The binder covers a patch of helices and loops on a death domain-containing protein from the sponge Amphimedon queenslandica. This surface mixes positively charged side chains with serines, a histidine, a leucine and an aspartate.

Target sequence: AETSESPPSKRSRTVQPTGLLDTSNLIDVLDVLGKHGYSGVSYYKLGLRLGLHSGTLDVIEKDNKGDTNSCLRKCLTAWLEQRDSVMRRGRPTYDTLIQALRDEGENAVADGIERDINSKE

Starting binder, a 70-residue minibinder: SIRARYRRFQQRYAALQRKIQRRQRYIRRNRRRGGANQQQLRIQEEILELLIEEMNDVILDFFEELLASQ

Here is the predicted structure of the unmutated complex.
Amino acid sequence: AETSESPPSKRSRTVQPTGLLDTSNLIDVLDVLGKHGYSGVSYYKLGLRLGLHSGTLDVIEKDNKGDTNSCLRKCLTAWLEQRDSVMRRGRPTYDTLIQALRDEGENAVADGIERDINSKE
Amino acid sequence: SIRARYRRFQQRYAALQRKIQRRQRYIRRNRRRGGANQQQLRIQEEILELLIEEMNDVILDFFEELLASQ
């Protein structure tokens, strides 16, 4: 077994626990989701997994009835603002988003985002 | 005040409990029907689990606020 002092060759700065996202990252988050084919139709369940309360998601749905893209945008904004129980479920990071997507069965989207994040050294 | 904080907590708890109960009834009703709408049933079961987690978070937040005020 090779146990040399070599540094981790696959370390990514953007996926470290200190990689906290905020609302200035909203456009990038939306872009990477869209790039890898996330439709946003299930934004409500995603929001719940990320720690948003059902009351918040109900208001988003009512305010943006029928506009899936607006609902997704407002859901992610609330997540990045750390509303509701977001900090209890996990800080807003790409790792948290990737895991929530895998829990939803969106493994291809999660894999694509993970590859993109790791390639941005 | 403690009384006002408890009333707000009670209102959130009650609203969430109604959402949970509505989904429990849907699941029981559709399970008896012999498998129709299996995809929708699975979605509602996942949402139910997430709503139960939300209720736990709301309860913990309330008690943590009370402890921090001591």

The binder's second helix supplies most of the starting contacts. All structures and effects on binding here are computed, and none has been tested experimentally. Mutations always refer to the binder, and each is made on, and compared with, the best design so far, called the working design.

## Design 1

Problem: How does E53I, in helix 2, affect the starting design?

Solution: It is predicted to strengthen binding. E53 lies against target R89, forming a salt bridge and a backbone hydrogen bond, whereas isoleucine only grazes that arginine. These lost contacts do not explain the gain. E53I enters the working design.

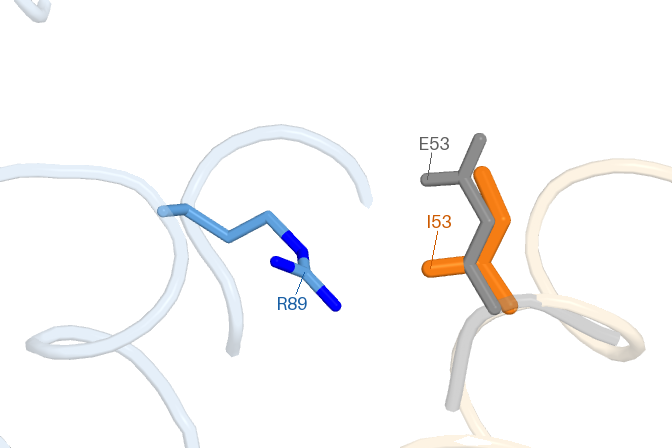
E53I near target R89, with the old side chain gray, the new one orange and target residues blue. Throughout, dashed lines are the polar contacts of just the one model drawn; the text counts only contacts that most of the models share.

## Design 2

Problem: What follows from D57S in helix 2?

Solution: The modelled interface deteriorates. D57 rests against target S85 and R88 and pairs with the charge of R89. Serine loses the salt bridge and scarcely reaches S85 or R88. Binder I53 now packs against R89, but apparently cannot replace the negative charge. D57 stays.

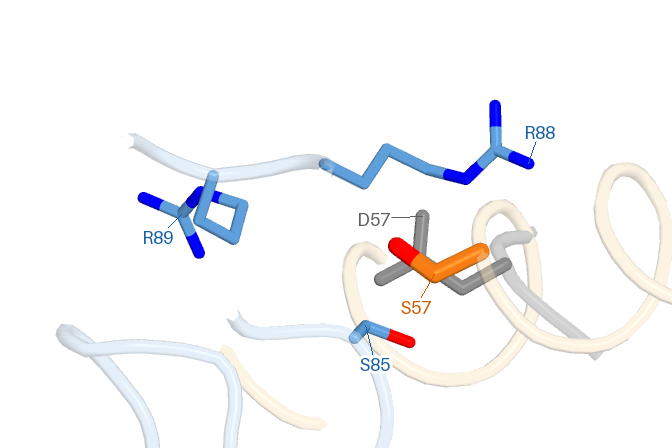
D57S with target S85, R88 and R89.

## Design 3

Problem: What does S69A do at the end of helix 2?

Solution: It is predicted to be neutral. Neither serine nor alanine makes lasting contact with the target, so removing the hydroxyl presumably costs nothing at the interface. S69 is retained.

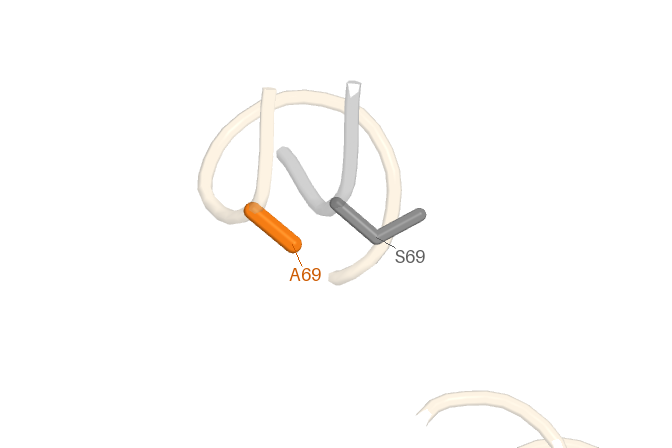
S69A, with no target residue close enough to draw.

## Design 4

Problem: How does the design fare with E54R in helix 2?

Solution: It underperforms badly in silico. E54 sits against target H53 and S54 and hydrogen-bonds to S54, including its backbone. With arginine, the complex cannot be modelled reliably. A bulky cation probably cannot replace a carboxylate that accepts these hydrogen bonds. E54 stays.

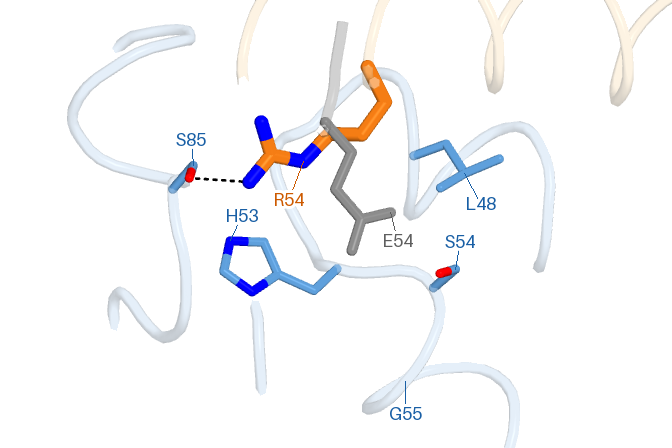
E54R with target L48, H53, S54, G55 and S85.

## Design 5

Problem: What is the effect of D61W, further along helix 2?

Solution: The design is predicted to bind much worse. D61 forms a salt bridge with target R88, while tryptophan finds no stable contact. The large ring seems to offer nothing in exchange for the charge pair, and the mutation is dropped.

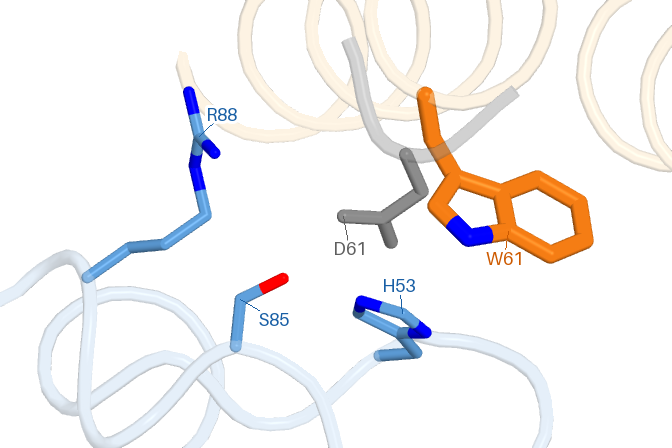
D61W with target H53, S85 and R88.

## Design 6

Problem: What happens when L51V and I53F are combined in helix 2?

Solution: The modelled interface deteriorates sharply. Before and after, position 51 only brushes target L48 and S54, and position 53 only brushes R89. Binder I47 even gains packing against target Y44. The contacts leave the loss unexplained, and neither mutation can be singled out. Both are discarded.

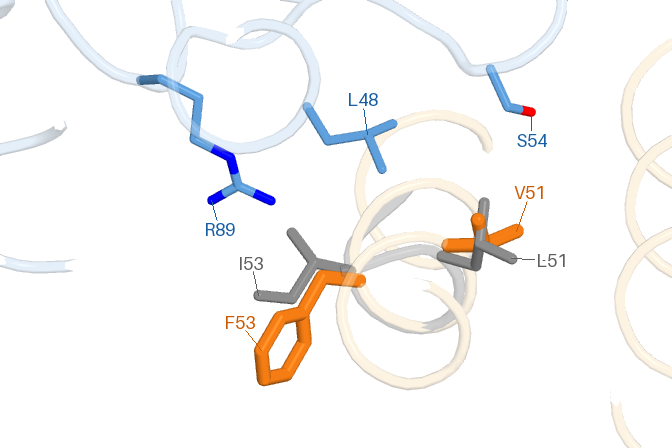
L51V and I53F with target L48, S54 and R89.

## Design 7

Problem: How do I53D and D61W act together?

Solution: The pair is predicted to be strongly deleterious. D53 gains a backbone hydrogen bond to target R89, but W61 gives up the salt bridge to R88, and binder D57 stops packing against that arginine. D61W alone is already costly in Design 5, so it may account for the result. Neither is kept.

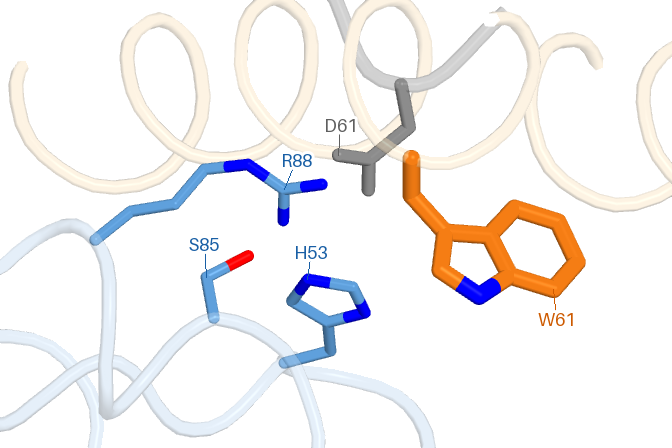
D61W with target H53, S85 and R88.

## Design 8

Problem: What does K19H do in helix 1?

Solution: It is predicted to weaken binding. K19 lies against target S54, hydrogen-bonds to it and forms a salt bridge with target D58. Histidine hardly touches either, probably because it is shorter and mostly uncharged. K19 remains.

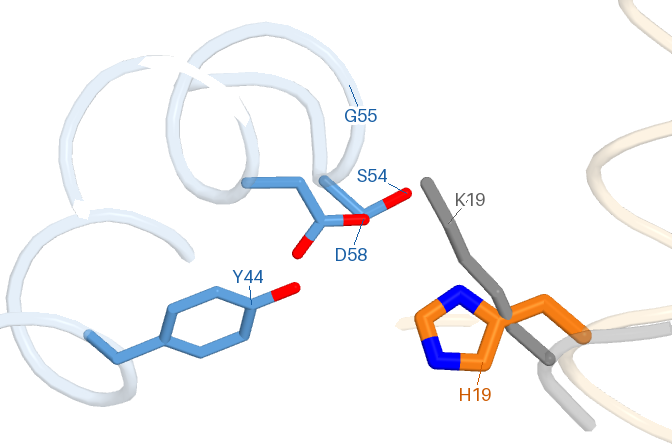
K19H with target Y44, S54, G55 and D58.

## Design 9

Problem: How does the design respond to L16V in helix 1 with I43D in helix 2?

Solution: It outperforms the working design in silico. Position 16 has only glancing contact with target S54 either way. I43 merely brushes target K45, whereas D43 forms a salt bridge with it. That charge pair is a plausible cause, although neither mutation is tested alone. Both join E53I in the working design.

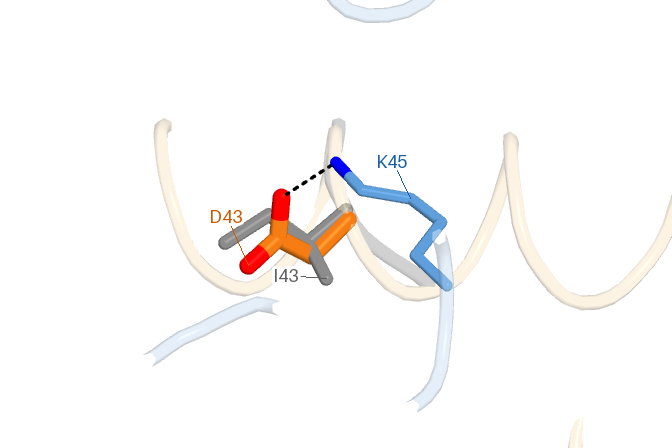
I43D with target K45.

## Design 10

Problem: What comes of Q21R in helix 1?

Solution: Predicted binding is essentially unchanged. Neither side chain engages the target consistently, so the added positive charge appears to have no partner there. Q21 stays.

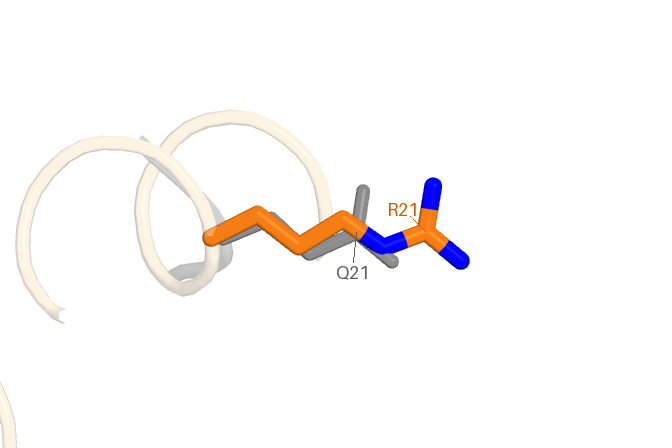
Q21R, with no target residue near enough to show.

## Design 11

Problem: How does R33S, in helix 1, compare?

Solution: The design performs about equally in silico. Arginine has no persistent target contact to lose, and serine adds none. The mutation is not carried forward.

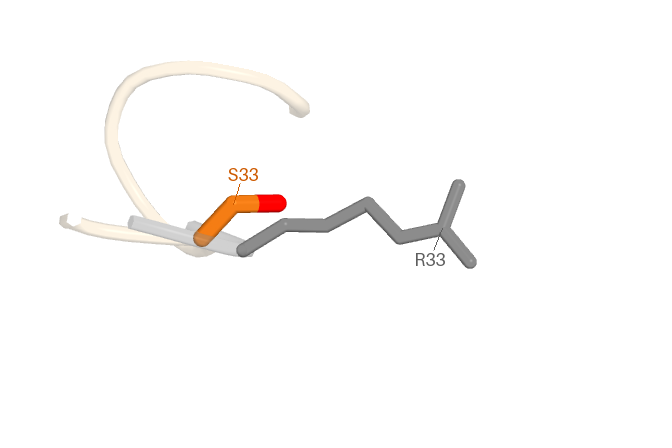
R33S, with no target residue within drawing range.

## Design 12

Problem: What is the outcome of R22A in helix 1?

Solution: The modelled interface holds steady. Neither residue keeps contact with the target, which likely explains why trimming the side chain matters so little. R22 is retained.

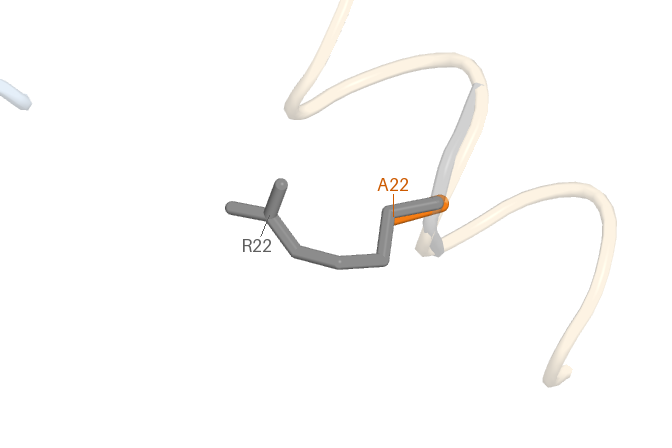
R22A, with no target residue close enough to appear.

## Design 13

Problem: What does E64I do late in helix 2?

Solution: Its predicted effect is neutral. Isoleucine loses the salt bridge to target R88 and only skims that residue, and binder D57 also stops packing there. Meanwhile, binder R12 gains a hydrogen bond to target H53. This may compensate, or the E64 bridge may simply matter little. E64 stays.

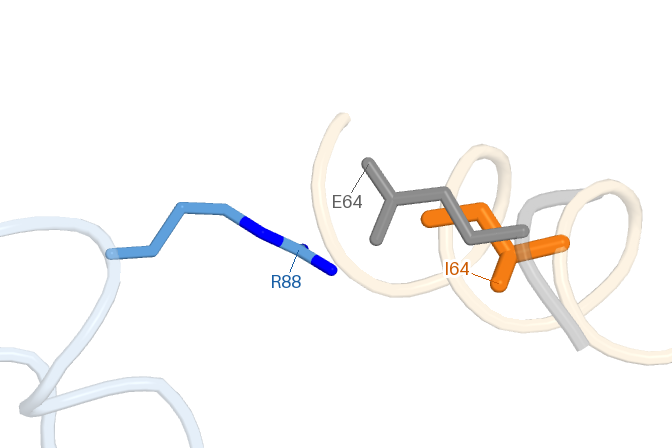
E64I with target R88.

## Design 14

Problem: How do the neighbouring mutations I53Q and E54D fare?

Solution: Together they are predicted to weaken binding greatly. Q53 packs against and hydrogen-bonds to target R89. D54 keeps the hydrogen bonds to target S54 and the packing on H53, but no longer packs against S54.

Elsewhere, binder E46 and L50 gain packing on target R49 and K45, respectively, and binder D61 hydrogen-bonds to target H53, while binder D57 loses its packing on R88. The shorter aspartate may force a less favorable fit, but its effect cannot be separated from that of I53Q. Both are dropped.

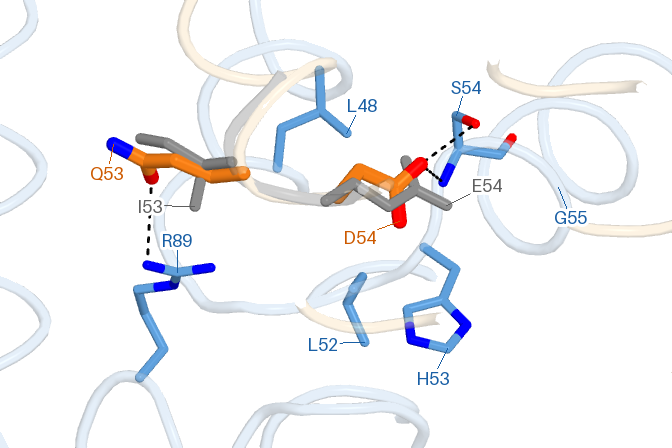
E54D and I53Q with target L48, L52, H53, S54, G55 and R89.

## Design 15

Problem: What results from E54L?

Solution: The design is predicted to bind far worse. Leucine still lies against target H53 and S54, but the glutamate's hydrogen bonds vanish, as does the one from binder K19 to S54. With Designs 4 and 14, this suggests that the site needs both the carboxylate and the reach of glutamate. E54 is kept.

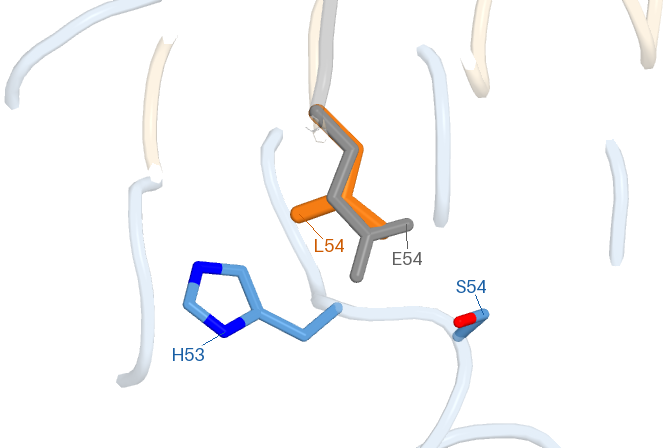
E54L with target H53 and S54, the old binder overlaid on the new pose.

## Design 16

Problem: What do I59V and F62Y do together in helix 2?

Solution: The pair is predicted to be neutral. Both are conservative swaps at positions with no sustained target contact before or after. The working design is unchanged.

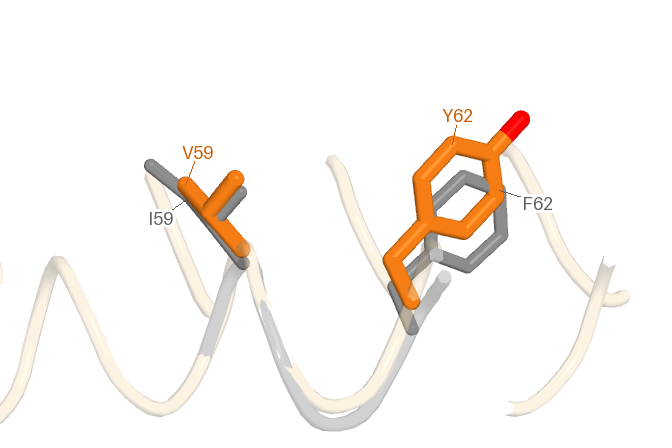
I59V and F62Y, with no target residue near enough to draw.

## Design 17

Problem: How does L51I, in helix 2, affect the design?

Solution: Predicted binding stays about level. L51 only grazes target S54, whereas isoleucine packs against L48 and S54, and binder I47 gains packing on target Y44 and L48. However, binder K19 loses its hydrogen bond to S54, so gains and losses may cancel. L51 stays.

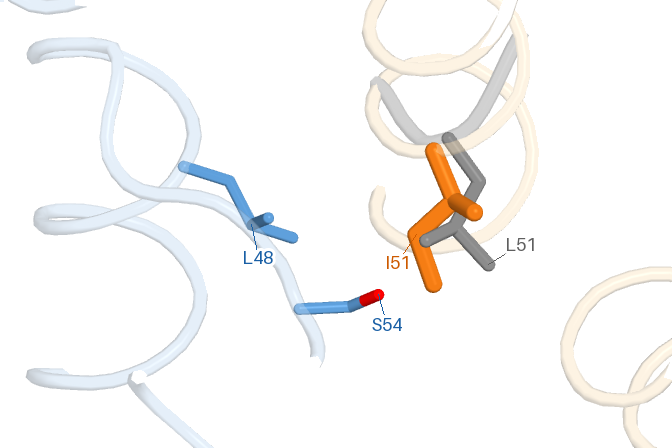
L51I with target L48 and S54.

## The final design

The best overall is Design 9, carrying L16V, I43D and E53I. It is predicted to bind far better than the start, and its interface is modelled with confidence.

Final sequence: SIRARYRRFQQRYAAVQRKIQRRQRYIRRNRRRGGANQQQLRDQEEILELLIIEMNDVILDFFEELLASQ

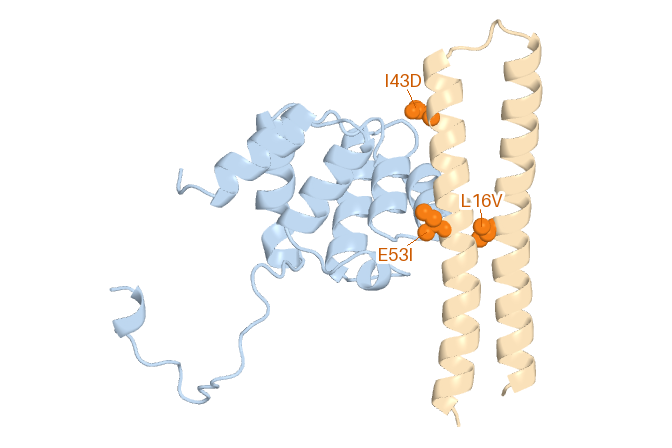
The final complex, with the target pale blue, the binder pale orange and side chains that differ from the start as orange spheres.

## What the target wants

The predictions favor an acidic face on binder helix 2. D57 pairs with target R89 and D61 with R88, while E46 meets K45 and R49. D43 adds a bridge to K45, though its benefit is seen only alongside L16V. The bridge from E64 to R88 appears dispensable.

Around target S54, the models favor glutamate at binder position 54 for its hydrogen bonds, and lysine at 19, which also reaches target D58. Hydrophobic packing comes from binder I47 on target K45, L50 on L48 and R49, and L60 on R88, although these positions are never varied. At 53, isoleucine is preferred to glutamate despite making less contact.

The predictions argue against replacing E54, shortening K19 to histidine, or trading the charges at 57 and 61 for serine and tryptophan, respectively. The combinations L51V with I53F and I53Q with E54D are also best avoided. The mutations tried at 21, 22, 33, 59, 62 and 69, which lack lasting target contacts, offer no predicted gain.